# Reading an Interface Round by Round: A Helical Minibinder on a SnoaL-like Domain

The target is a SnoaL-like domain-containing protein, and the binder is a 72-residue minibinder that meets it with two helices. The chemical problem is a mixed surface. Greasy helix residues sit beside a stretch rich in glycine and alanine, where there is little side chain to hold. Next to that lie loops whose exposed backbone can accept or offer hydrogen bonds. A binder must cover the greasy parts, fit closely over the small residues and satisfy the polar groups, all at once.

Target sequence: MTTTATPLSVVVDYVNAVAEGDLDTIVAAFAEDATWAYPGDLPLSRVWRGRDAIINDFLGGAGALFAPGGTPQVALVNAFASGEQVLAEWTSTGITVNGHQYDNRCAGIFTVRDGKIVSVREYADTQHVERTLFG

Starting binder sequence: SKKLKFLLNRSLMQRDIIKKLIKKIKKKMKKSGKPTPEQLAHLEFLQQNLKEVKKEIVKLKKKLAAAEAAAQ

In silico complex, binder last:
């Protein structure tokens, strides 16, 4: 027996899968041609195109900026939907490779179609990102 | 084995990032001629992280090779 996935449930499940390190659920959440726009003017600040690039280059690349044993902890704060779009808020904390404490509040506007994330526009404190992940 | 490839690739990127940071701080310390206690602690932190990442890479390569052999 299956239930119909709502845009809200797709995004909440995705964020919780990131929090749990559930790679299979993370990969399954994205459409093959999905996009992720990261904010600011930093090495991560681009439109990541395609599920493989989002998983391996964006999520993997961001994770590589944290020290071993300082793996980022992600926690959902809030989410609400309007049609195909979902706004989610989450926190992300960890120890960076340079030994800084990373502690950011993030938001994303997710567009969900046919039960898959097709696009994300992320917003975050990019000054904090620069000082901790790249400083 | 998709998870193992993801983890290995992330660790390889992490290694390269840490190596660049070590090179950068060693260059600063050489130019100053007298490194501060903070610079020395920072270098030691980076060197320990590099050691841990190199161990993880070896472990992941072994696991990936074993998984690929079992699939053939």
């Amino acid at each position: 027996m299956t239930t119909t996935a709502t845009p809200l449930s797709v995004v909440v499940d995705y964020v919780n899968a990131v929090a749990e390190g559930d790679l299979d659920t993370i990969v399954a959440a994205f459409a093959e041609d999905a996009t992720w726009a990261y904010p600011g003017d930093l090495p991560l600040s681009r439109v990541w195109r395609g599920r493989d690039a989002i998983i391996n280059d964006f999520l993997g690349g961001a994770g590589a900026l944290f020290a071993p044993g300082g793996t980022p902890q992600v926690a959902l704060v809030n989410a609400f939907a309007s049609g195909e779009q979902v706004l989610a808020e989450w926190t992300s904390t960890g120890i960076t490779v340079n030994g800084h404490q990373y502690d950011n509040r993030c938001a994303g506007i997710f567009t969900v179609r046919d039960g898959k994330i097709v696009s994300v526009r992320e917003y975050a404190d990019t000054q904090h990102v620069e000082r901790t992940l790249f400083g | 084995s998709k998870k193992l490839k993801f983890l290995l690739n992330r660790s390889l990127m992490q290694r390269d990032i840490i190596k660049k940071l070590i090179k950068k701080i060693k260059k600063k310390m050489k130019k100053s001629g007298k490194p501060t206690p903070e610079q020395l602690a920072h270098l030691e932190f980076l060197q320990q992280n590099l050691k841990e990442v190199k161990k993880e890479i070896v472990k992941l390569k072994k696991k990936l090779a074993a998984a690929e052999a079992a699939a053939q």

The structures and binding outcomes here are all computed, not measured, and any of them could be mistaken. Each round applies its changes to the best design so far.

## Round 1: I17Y + N49D

Applied to the best design so far, I17Y + N49D is predicted to disfavor binding, so the starting design stays in place. Ile17, on the binder's helix 1, rests against the target's Ala64 and Leu65. Tyr17 keeps Leu65, adds Val97 and hydrogen-bonds to the backbone of Leu133, but loses Ala64. On helix 2, Asp49 still touches Pro68, as Asn49 did. The lost Ala64 contact may outweigh the gains, though the contacts alone don't settle it.

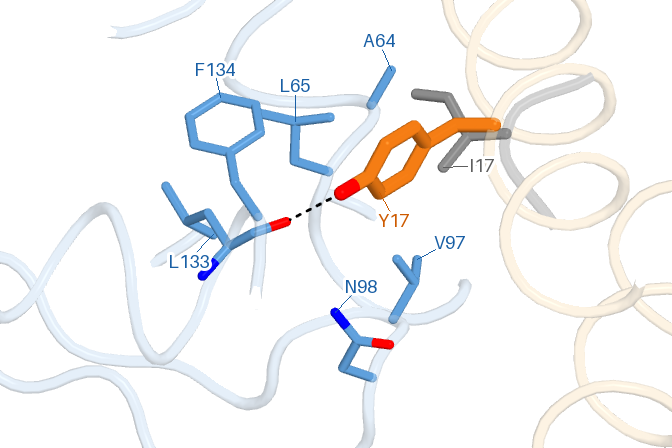
I17Y beside the target's Ala64, Leu65, Val97 and Leu133, with the old side chain in gray, the new one in orange and the target in blue. Only one of the repeated predictions is pictured each time, with dashes for its possible hydrogen bonds; a bond that most other predictions lack is treated as absent in the text.

## Round 2: I18E + F45I

The binder with I18E + F45I is predicted to underperform the best design so far by a wide margin, and it is set aside. Binder Ile18 lies on the target's Val97, and Glu18 stays there. Phe45, on helix 2, covers Gly99, while Ile45 only grazes Val97. Nearby, binder Leu21 loses Asn98 and Val53 loses Pro68. One likely factor is the charge that Glu18 places against hydrophobic Val97, but the two changes are not separated.

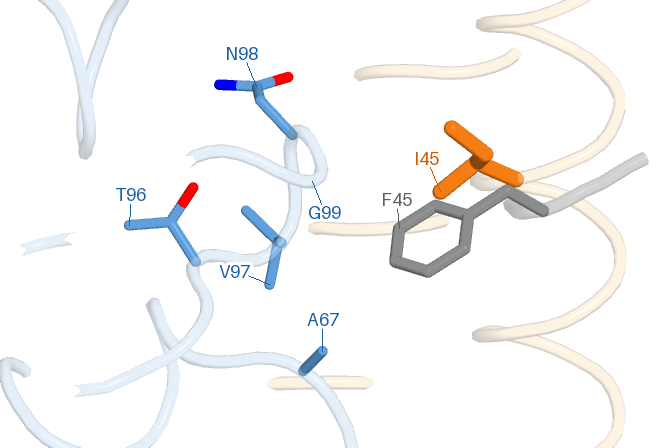
F45I near the target's Val97, Asn98 and Gly99.

## Round 3: R10A + Q14K

The R10A + Q14K variant is predicted to bind the target much worse, and the starting design is kept. Arg10 on helix 1 spans the target's Gly60, Gly63 and Ala64, whereas Ala10 has only glancing contact with Gly60 and Ala64. Lys14 looks busier than Gln14: it keeps Ala64 and the hydrogen bond to the backbone of Phe66, then adds Pro68, Val97 and the backbone of Ala67. The short Ala10 probably leaves the glycine-rich surface poorly covered, although Lys14 cannot be cleared of blame.

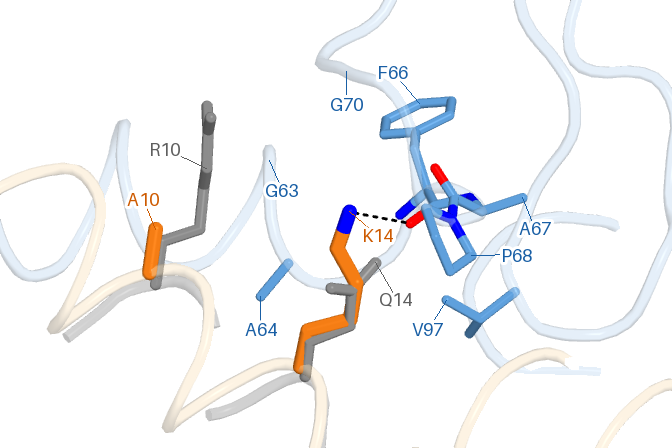
R10A and Q14K over the target's Gly63, Ala64, Phe66, Ala67 and Pro68.

## Round 4: K2M + F45M

Applied to the best design so far, K2M + F45M is predicted to favor binding, and both changes are carried forward. At the start of helix 1, Lys2 barely meets the target's Leu23, while Met2 settles against Val27. Met45 trades Phe45's contact with Gly99 for one with Asn98. Binder Asn49 also gains a hydrogen bond to the backbone of Val97, while Leu21 gives up its contact with that residue. Uncharged Met2 plausibly suits hydrophobic Val27 better than Lys2 did, but the gain belongs to the pair.

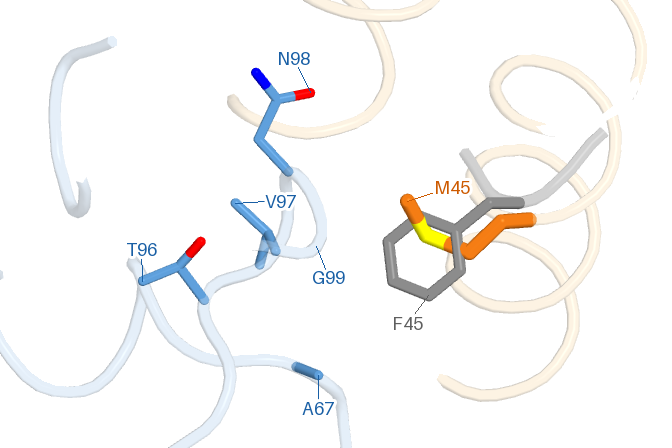
F45M near the target's Val97, Asn98 and Gly99.

## Round 5: F6L + L21Y + L46F

The binder with F6L + L21Y + L46F is predicted to fall far short of the best design so far, which remains the round 4 design. Phe6 on helix 1 touches the target's Leu23, Ile55 and Gly60, and Leu6 keeps only Ile55. Tyr21 adds Val97 and a hydrogen bond to Asn98, but His42 loses its own bond to Asn98, and Asn49 loses its bond to the Val97 backbone. Phe46 grazes Val97 and Asn98 much as Leu46 did. The smaller Leu6 may simply cover too little, though three changes share the result.

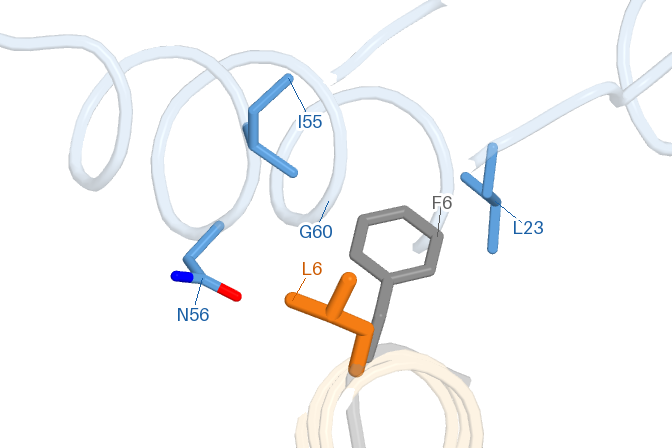
F6L beside the target's Leu23, Ile55 and Gly60.

## Round 6: N9R + Q14R + L21H

The N9R + Q14R + L21H variant is predicted to bind the target better, and all three changes join the best design so far. On helix 1, Asn9 only skims the target's Asn56. Arg9 lies against it, hydrogen-bonds to its backbone and forms a salt bridge with Asp57. Gln14 has one backbone hydrogen bond, to Phe66; Arg14 reaches the backbones of Gly63, Phe66 and Gly70, and also touches Ala64, Ala67, Pro68 and Val97. His21 keeps Leu21's contact with Asn98. A long, polar side chain at 14 seems well matched to this exposed backbone, but the round does not show which change matters most.

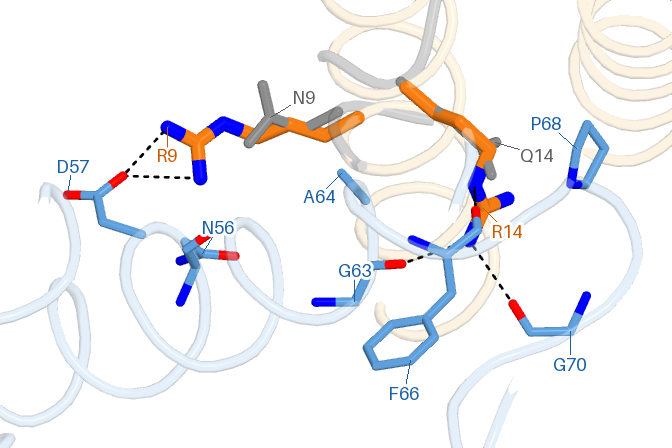
N9R and Q14R near the target's Asn56, Asp57, Gly63, Phe66 and Gly70.

## Round 7: R14W + H42N + E52D

Applied to the best design so far, R14W + H42N + E52D is predicted to disfavor binding strongly, so the round 6 design stands. Before the change, Arg14 makes its set of backbone hydrogen bonds, His42 bonds to the target's Asn98, and Glu52 touches Pro68. Afterward the model gives no trustworthy placement, so no new contacts can be read. Trp14 cannot replace Arg14's positive charge, which may contribute, but the other two changes are also in play.

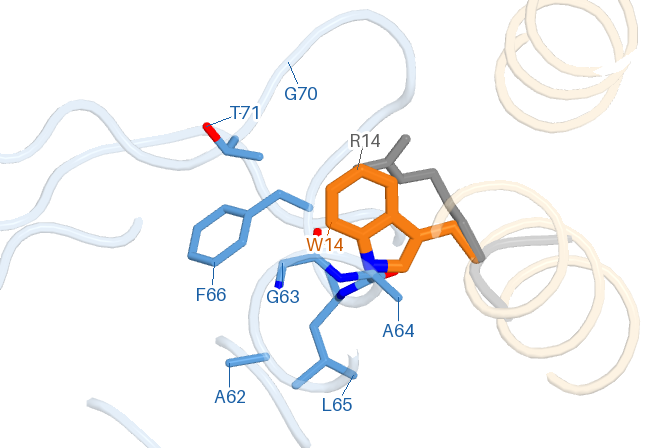
R14W laid onto the earlier design's pose, near the target's Gly63, Ala64, Phe66 and Gly70.

## Round 8: R14W + L46H

The binder with R14W + L46H is predicted to underperform the best design so far by a large margin, and nothing is carried forward. Arg14 is again the residue with much to lose, while Leu46 on helix 2 has only slight contact with the target's Val97 and Asn98. The variant's placement is again too uncertain to interpret. R14W is the one change shared with round 7, which makes it a suspect, but neither round tests it alone.

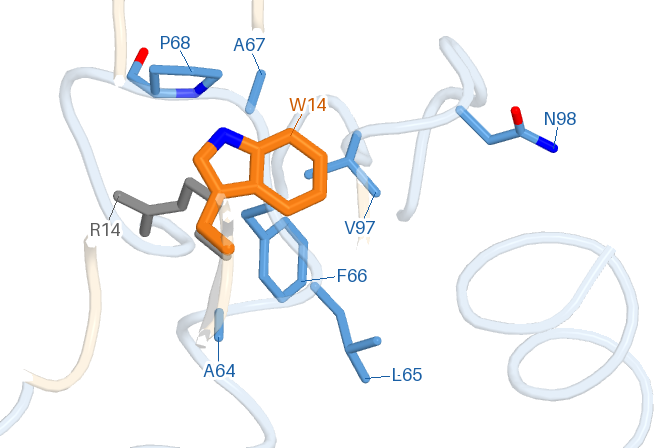
R14W laid onto the earlier design's pose, near the target's Ala64, Phe66, Ala67, Pro68 and Val97.

## Round 9: R9H + D16G + A65P

The R9H + D16G + A65P variant is predicted to bind the target about as well, and the round 6 design is retained. His9 still lies against the target's Asn56 but gives up Arg9's hydrogen bond to that residue's backbone and the salt bridge with Asp57. Positions 16 and 65 have no steady contact with the target before or after. The remaining touch on Asn56 may be enough here, so the salt bridge looks less essential than its chemistry suggests.

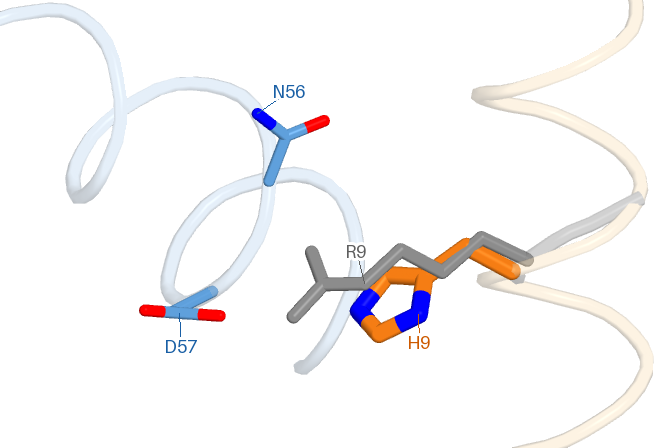
R9H beside the target's Asn56 and Asp57.

## Round 10: R14M + N49F + E56L

Applied to the best design so far, R14M + N49F + E56L is predicted to disfavor binding strongly, and it is dropped. Met14 keeps the target's Ala64 and Pro68 but none of Arg14's backbone hydrogen bonds. Phe49 touches Ala67, Pro68 and Val97, yet loses Asn49's bond to the Val97 backbone. Leu56 loses Glu56's bond to the backbone of Gly69. Elsewhere, Met2 leaves Leu23 and Val53 leaves Pro68. All three new side chains are nonpolar, so the likely cost is unsatisfied backbone in the target's loops.

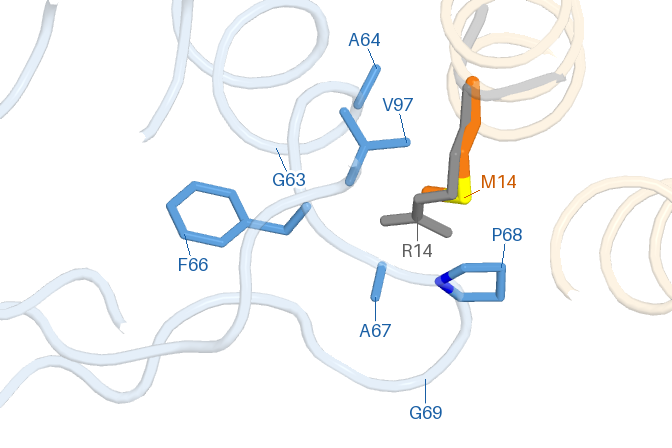
R14M near the target's Gly63, Ala64, Phe66 and Pro68.

## Round 11: F6W + R14M + I17V

The binder with F6W + R14M + I17V is predicted to underperform the best design so far, which does not change. Trp6 keeps the target's Leu23 and Gly60, adds Asn56 and Leu59, and hydrogen-bonds to the backbone of Ile55. Val17 swaps Ala64 for Val97 while holding Leu65. His21 gains a hydrogen bond to Asn98, but Asn49 loses the one to the Val97 backbone. Met14 again keeps only Ala64 and Pro68. The loss of Arg14's polar reach is a reasonable explanation, though not an isolated one.

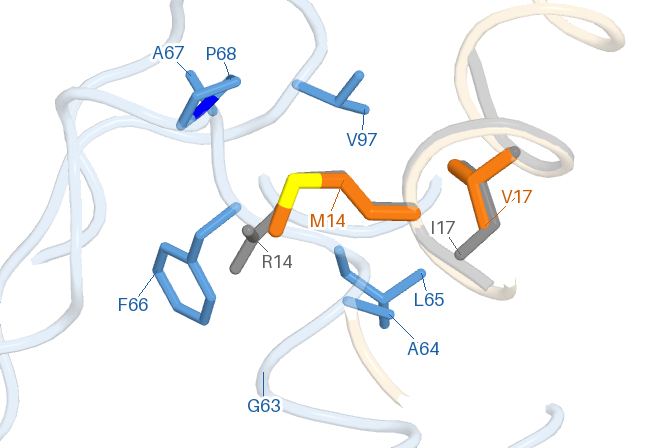
R14M and I17V near the target's Ala64, Leu65, Phe66, Pro68 and Val97.

## Round 12: R10W + R14M + E56D

The R10W + R14M + E56D variant is predicted to bind the target much worse, and the round 6 design holds its place. In that design, Arg10 covers the target's Gly60, Gly63, Ala64 and Thr71, Arg14 hydrogen-bonds to several backbones, and Glu56 bonds to the backbone of Gly69. The variant has no reliable placement, so the fate of these contacts is unknown. The two arginine replacements remove two positive charges, which may hurt, but the model offers no direct view of why.

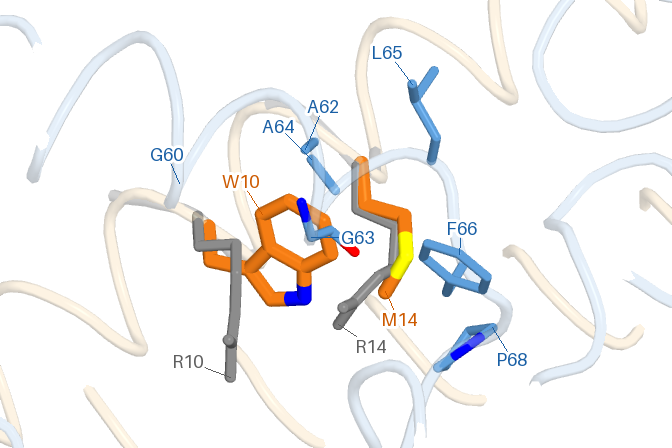
R10W and R14M laid onto the earlier design's pose, near the target's Gly60, Gly63, Ala64 and Phe66.

## Round 13: F6L + R10K + I17V

Applied to the best design so far, F6L + R10K + I17V is predicted to disfavor binding strongly, and it goes no further. Leu6 keeps the target's Ile55 but loses Leu23 and Gly60, as in round 5. Lys10 retains Gly63 and Ala64 but not Gly60 or Thr71. Val17 keeps Leu65 and loses Ala64, and Met2 loses Leu23. Two of the new side chains, Leu6 and Val17, are smaller than the ones they replace, so thinner coverage of the greasy surface is a plausible cause.

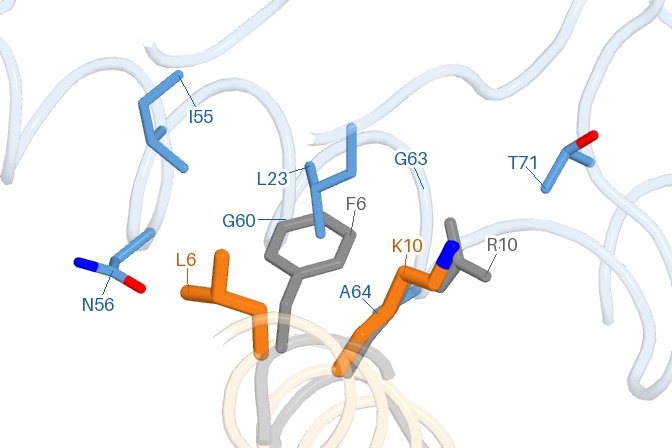
F6L and R10K near the target's Leu23, Ile55, Gly60, Gly63 and Thr71.

## Round 14: N49I + E52S

The binder with N49I + E52S is predicted to underperform the best design so far, so both original residues stay. On helix 2, Ile49 still touches the target's Pro68 but loses Asn49's hydrogen bond to the backbone of Val97. Ser52 no longer reaches Pro68, which Glu52 did. On helix 1, Met13 loses Gly60. Ile's side chain cannot form hydrogen bonds, a probable part of the penalty, with Ser52's lost contact as another candidate.

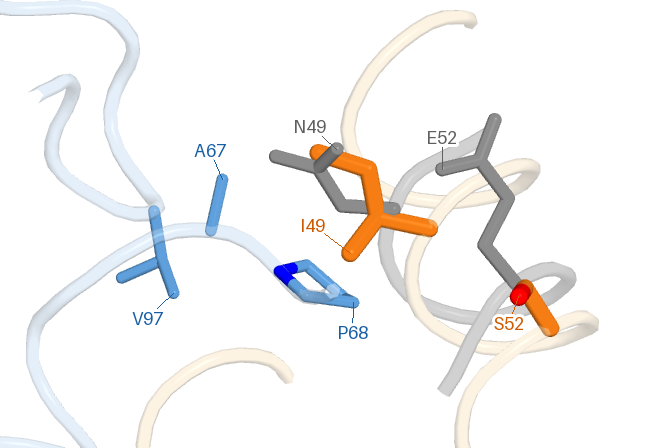
N49I and E52S near the target's Ala67, Pro68 and Val97.

## Round 15: F6L + R9L + R14L

The F6L + R9L + R14L variant is predicted to bind the target much worse, and the round 6 design remains. The changes replace Phe6, which covers the target's Leu23, Ile55 and Gly60; Arg9, paired with Asp57; and Arg14, bonded to the loop backbones. No dependable placement emerges, so the new contacts stay unknown. Trading two charged side chains for greasy ones probably costs polar contacts, but the share of each change cannot be told.

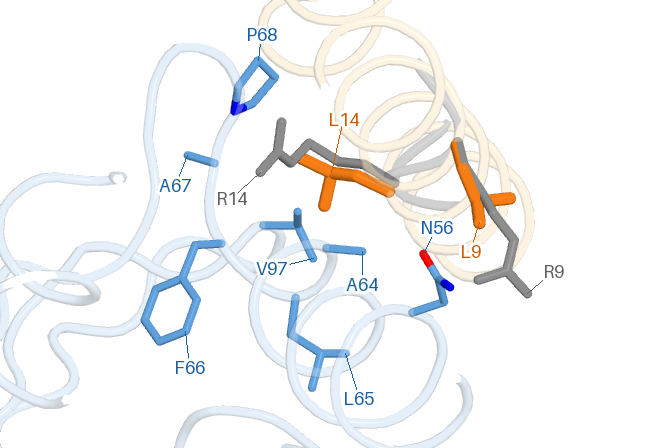
R9L and R14L laid onto the earlier design's pose, near the target's Asn56, Ala64, Phe66 and Pro68.

## Round 16: F6Y + R14F + E56G

Applied to the best design so far, F6Y + R14F + E56G is predicted to disfavor binding strongly, and the changes are discarded. Tyr6 keeps an aromatic ring where Phe6 meets Leu23, Ile55 and Gly60. Phe14 and Gly56, however, have no side chain able to replace the hydrogen bonds that Arg14 and Glu56 make to the target's backbone. That is the likeliest weakness, but the variant's placement is too unsure to confirm it.

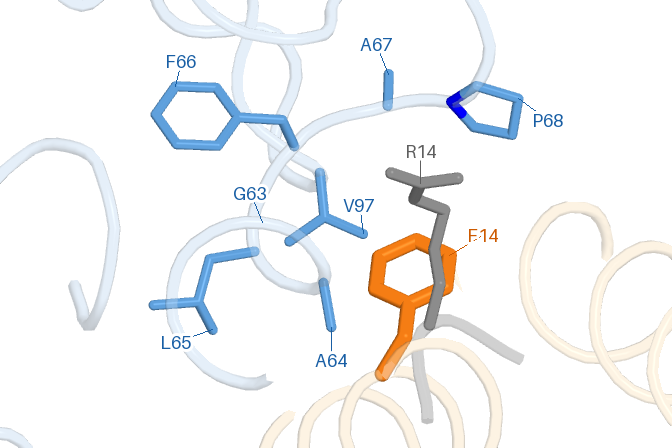
R14F near the target's Gly63, Ala64, Phe66, Pro68 and Val97.

## Round 17: M2E + R10S

The binder with M2E + R10S is predicted to underperform the best design so far, which is left as it was. Met2 touches the target's Leu23, Asp24 and Val27; Glu2 has only a light brush with Leu23. Ser10 hydrogen-bonds to the backbone of Gly60 but gives up Arg10's spread over Gly60, Gly63, Ala64 and Thr71. Met13 loses Gly60, and Val53 loses Pro68. A charged Glu2 is probably a poor match for hydrophobic Leu23 and Val27, with the shorter Ser10 a possible second cost.

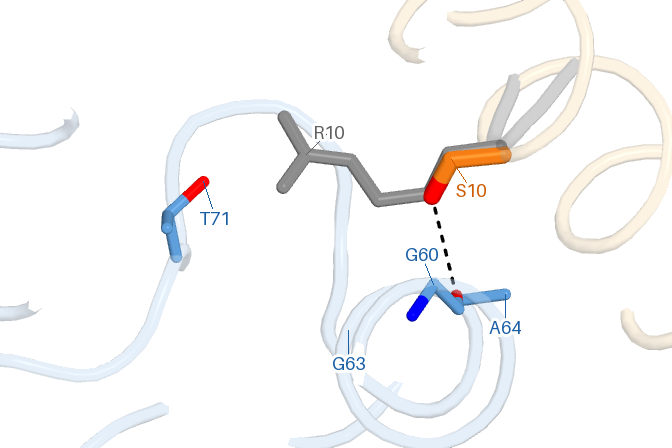
R10S near the target's Gly60, Gly63, Ala64 and Thr71.

## Round 18: R14Q + N49L + E52D

The R14Q + N49L + E52D variant is predicted to bind the target worse, and it is not adopted. Gln14 keeps Ala64, Val97 and the hydrogen bond to the backbone of Phe66, but loses those to Gly63 and Gly70. Leu49 touches Ala67, Pro68 and Val97 without Asn49's bond to the Val97 backbone. Asp52 falls short of Pro68. His42 gains a bond to the backbone of Asn98, while Met45 loses its contact with that residue. Fewer polar links to the loops may explain the drop.

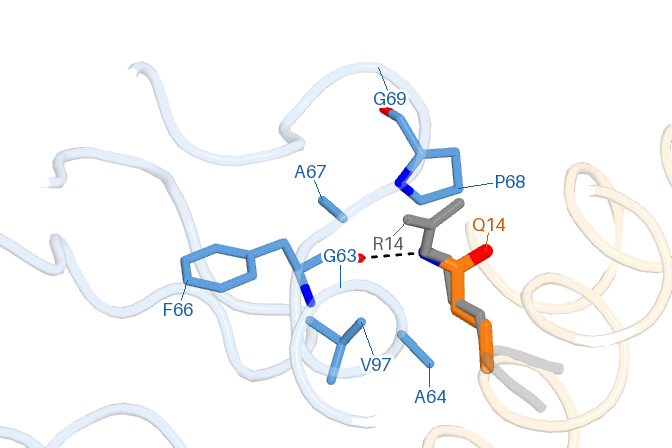
R14Q near the target's Gly63, Ala64, Phe66 and Pro68.

## The design that emerges

The overall best is the round 6 design: the starting binder with K2M, F45M, N9R, Q14R and L21H. It is predicted to bind far better than the start, although whether it truly binds is unknown.

Final binder sequence: SMKLKFLLRRSLMRRDIIKKHIKKIKKKMKKSGKPTPEQLAHLEMLQQNLKEVKKEIVKLKKKLAAAEAAAQ

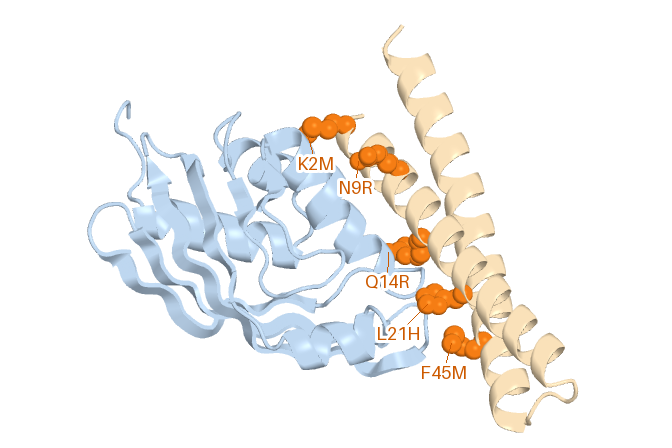
The whole final complex, with the target in pale blue, the binder in pale orange and the side chains that differ from the start as orange spheres.

## What this target wants from a binder

The predictions favor a helix 1 that alternates between greasy cover and polar reach. Position 2 favors an uncharged, hydrophobic residue such as Met against Leu23 and Val27. Position 6 favors Phe; Leu, Trp and Tyr appear only in weaker variants, always with other changes. Ile is the safest choice at 17, where Tyr and Val both lose Ala64, and also at 18, where Glu fared badly alongside F45I.

Arg at 10 and 14 looks most valuable. Arg10 spans the glycine-rich surface, and every replacement tried there came with a decline. Arg14 links several loop backbones, and no substitute for it, whether greasy, aromatic or Gln, held the predicted binding. Lys14 was tried only before Arg14 arrived, and alongside R10A, so it remains an open question. Position 9 is more forgiving: Arg and His appear about equal, while Leu was seen only in a much weaker triple change.

On helix 2, the predictions favor polar Asn49 and Glu56 for their hydrogen bonds to the backbones of Val97 and Gly69, and Glu52 for its reach to Pro68. Met45 seems to suit its place near Asn98.

What to avoid, then, is greasy side chains where the target offers exposed backbone, charge where it offers hydrophobic surface, and shortened side chains over the glycines. Since almost every round combined several changes, these lessons are best treated as strong hints to test one position at a time.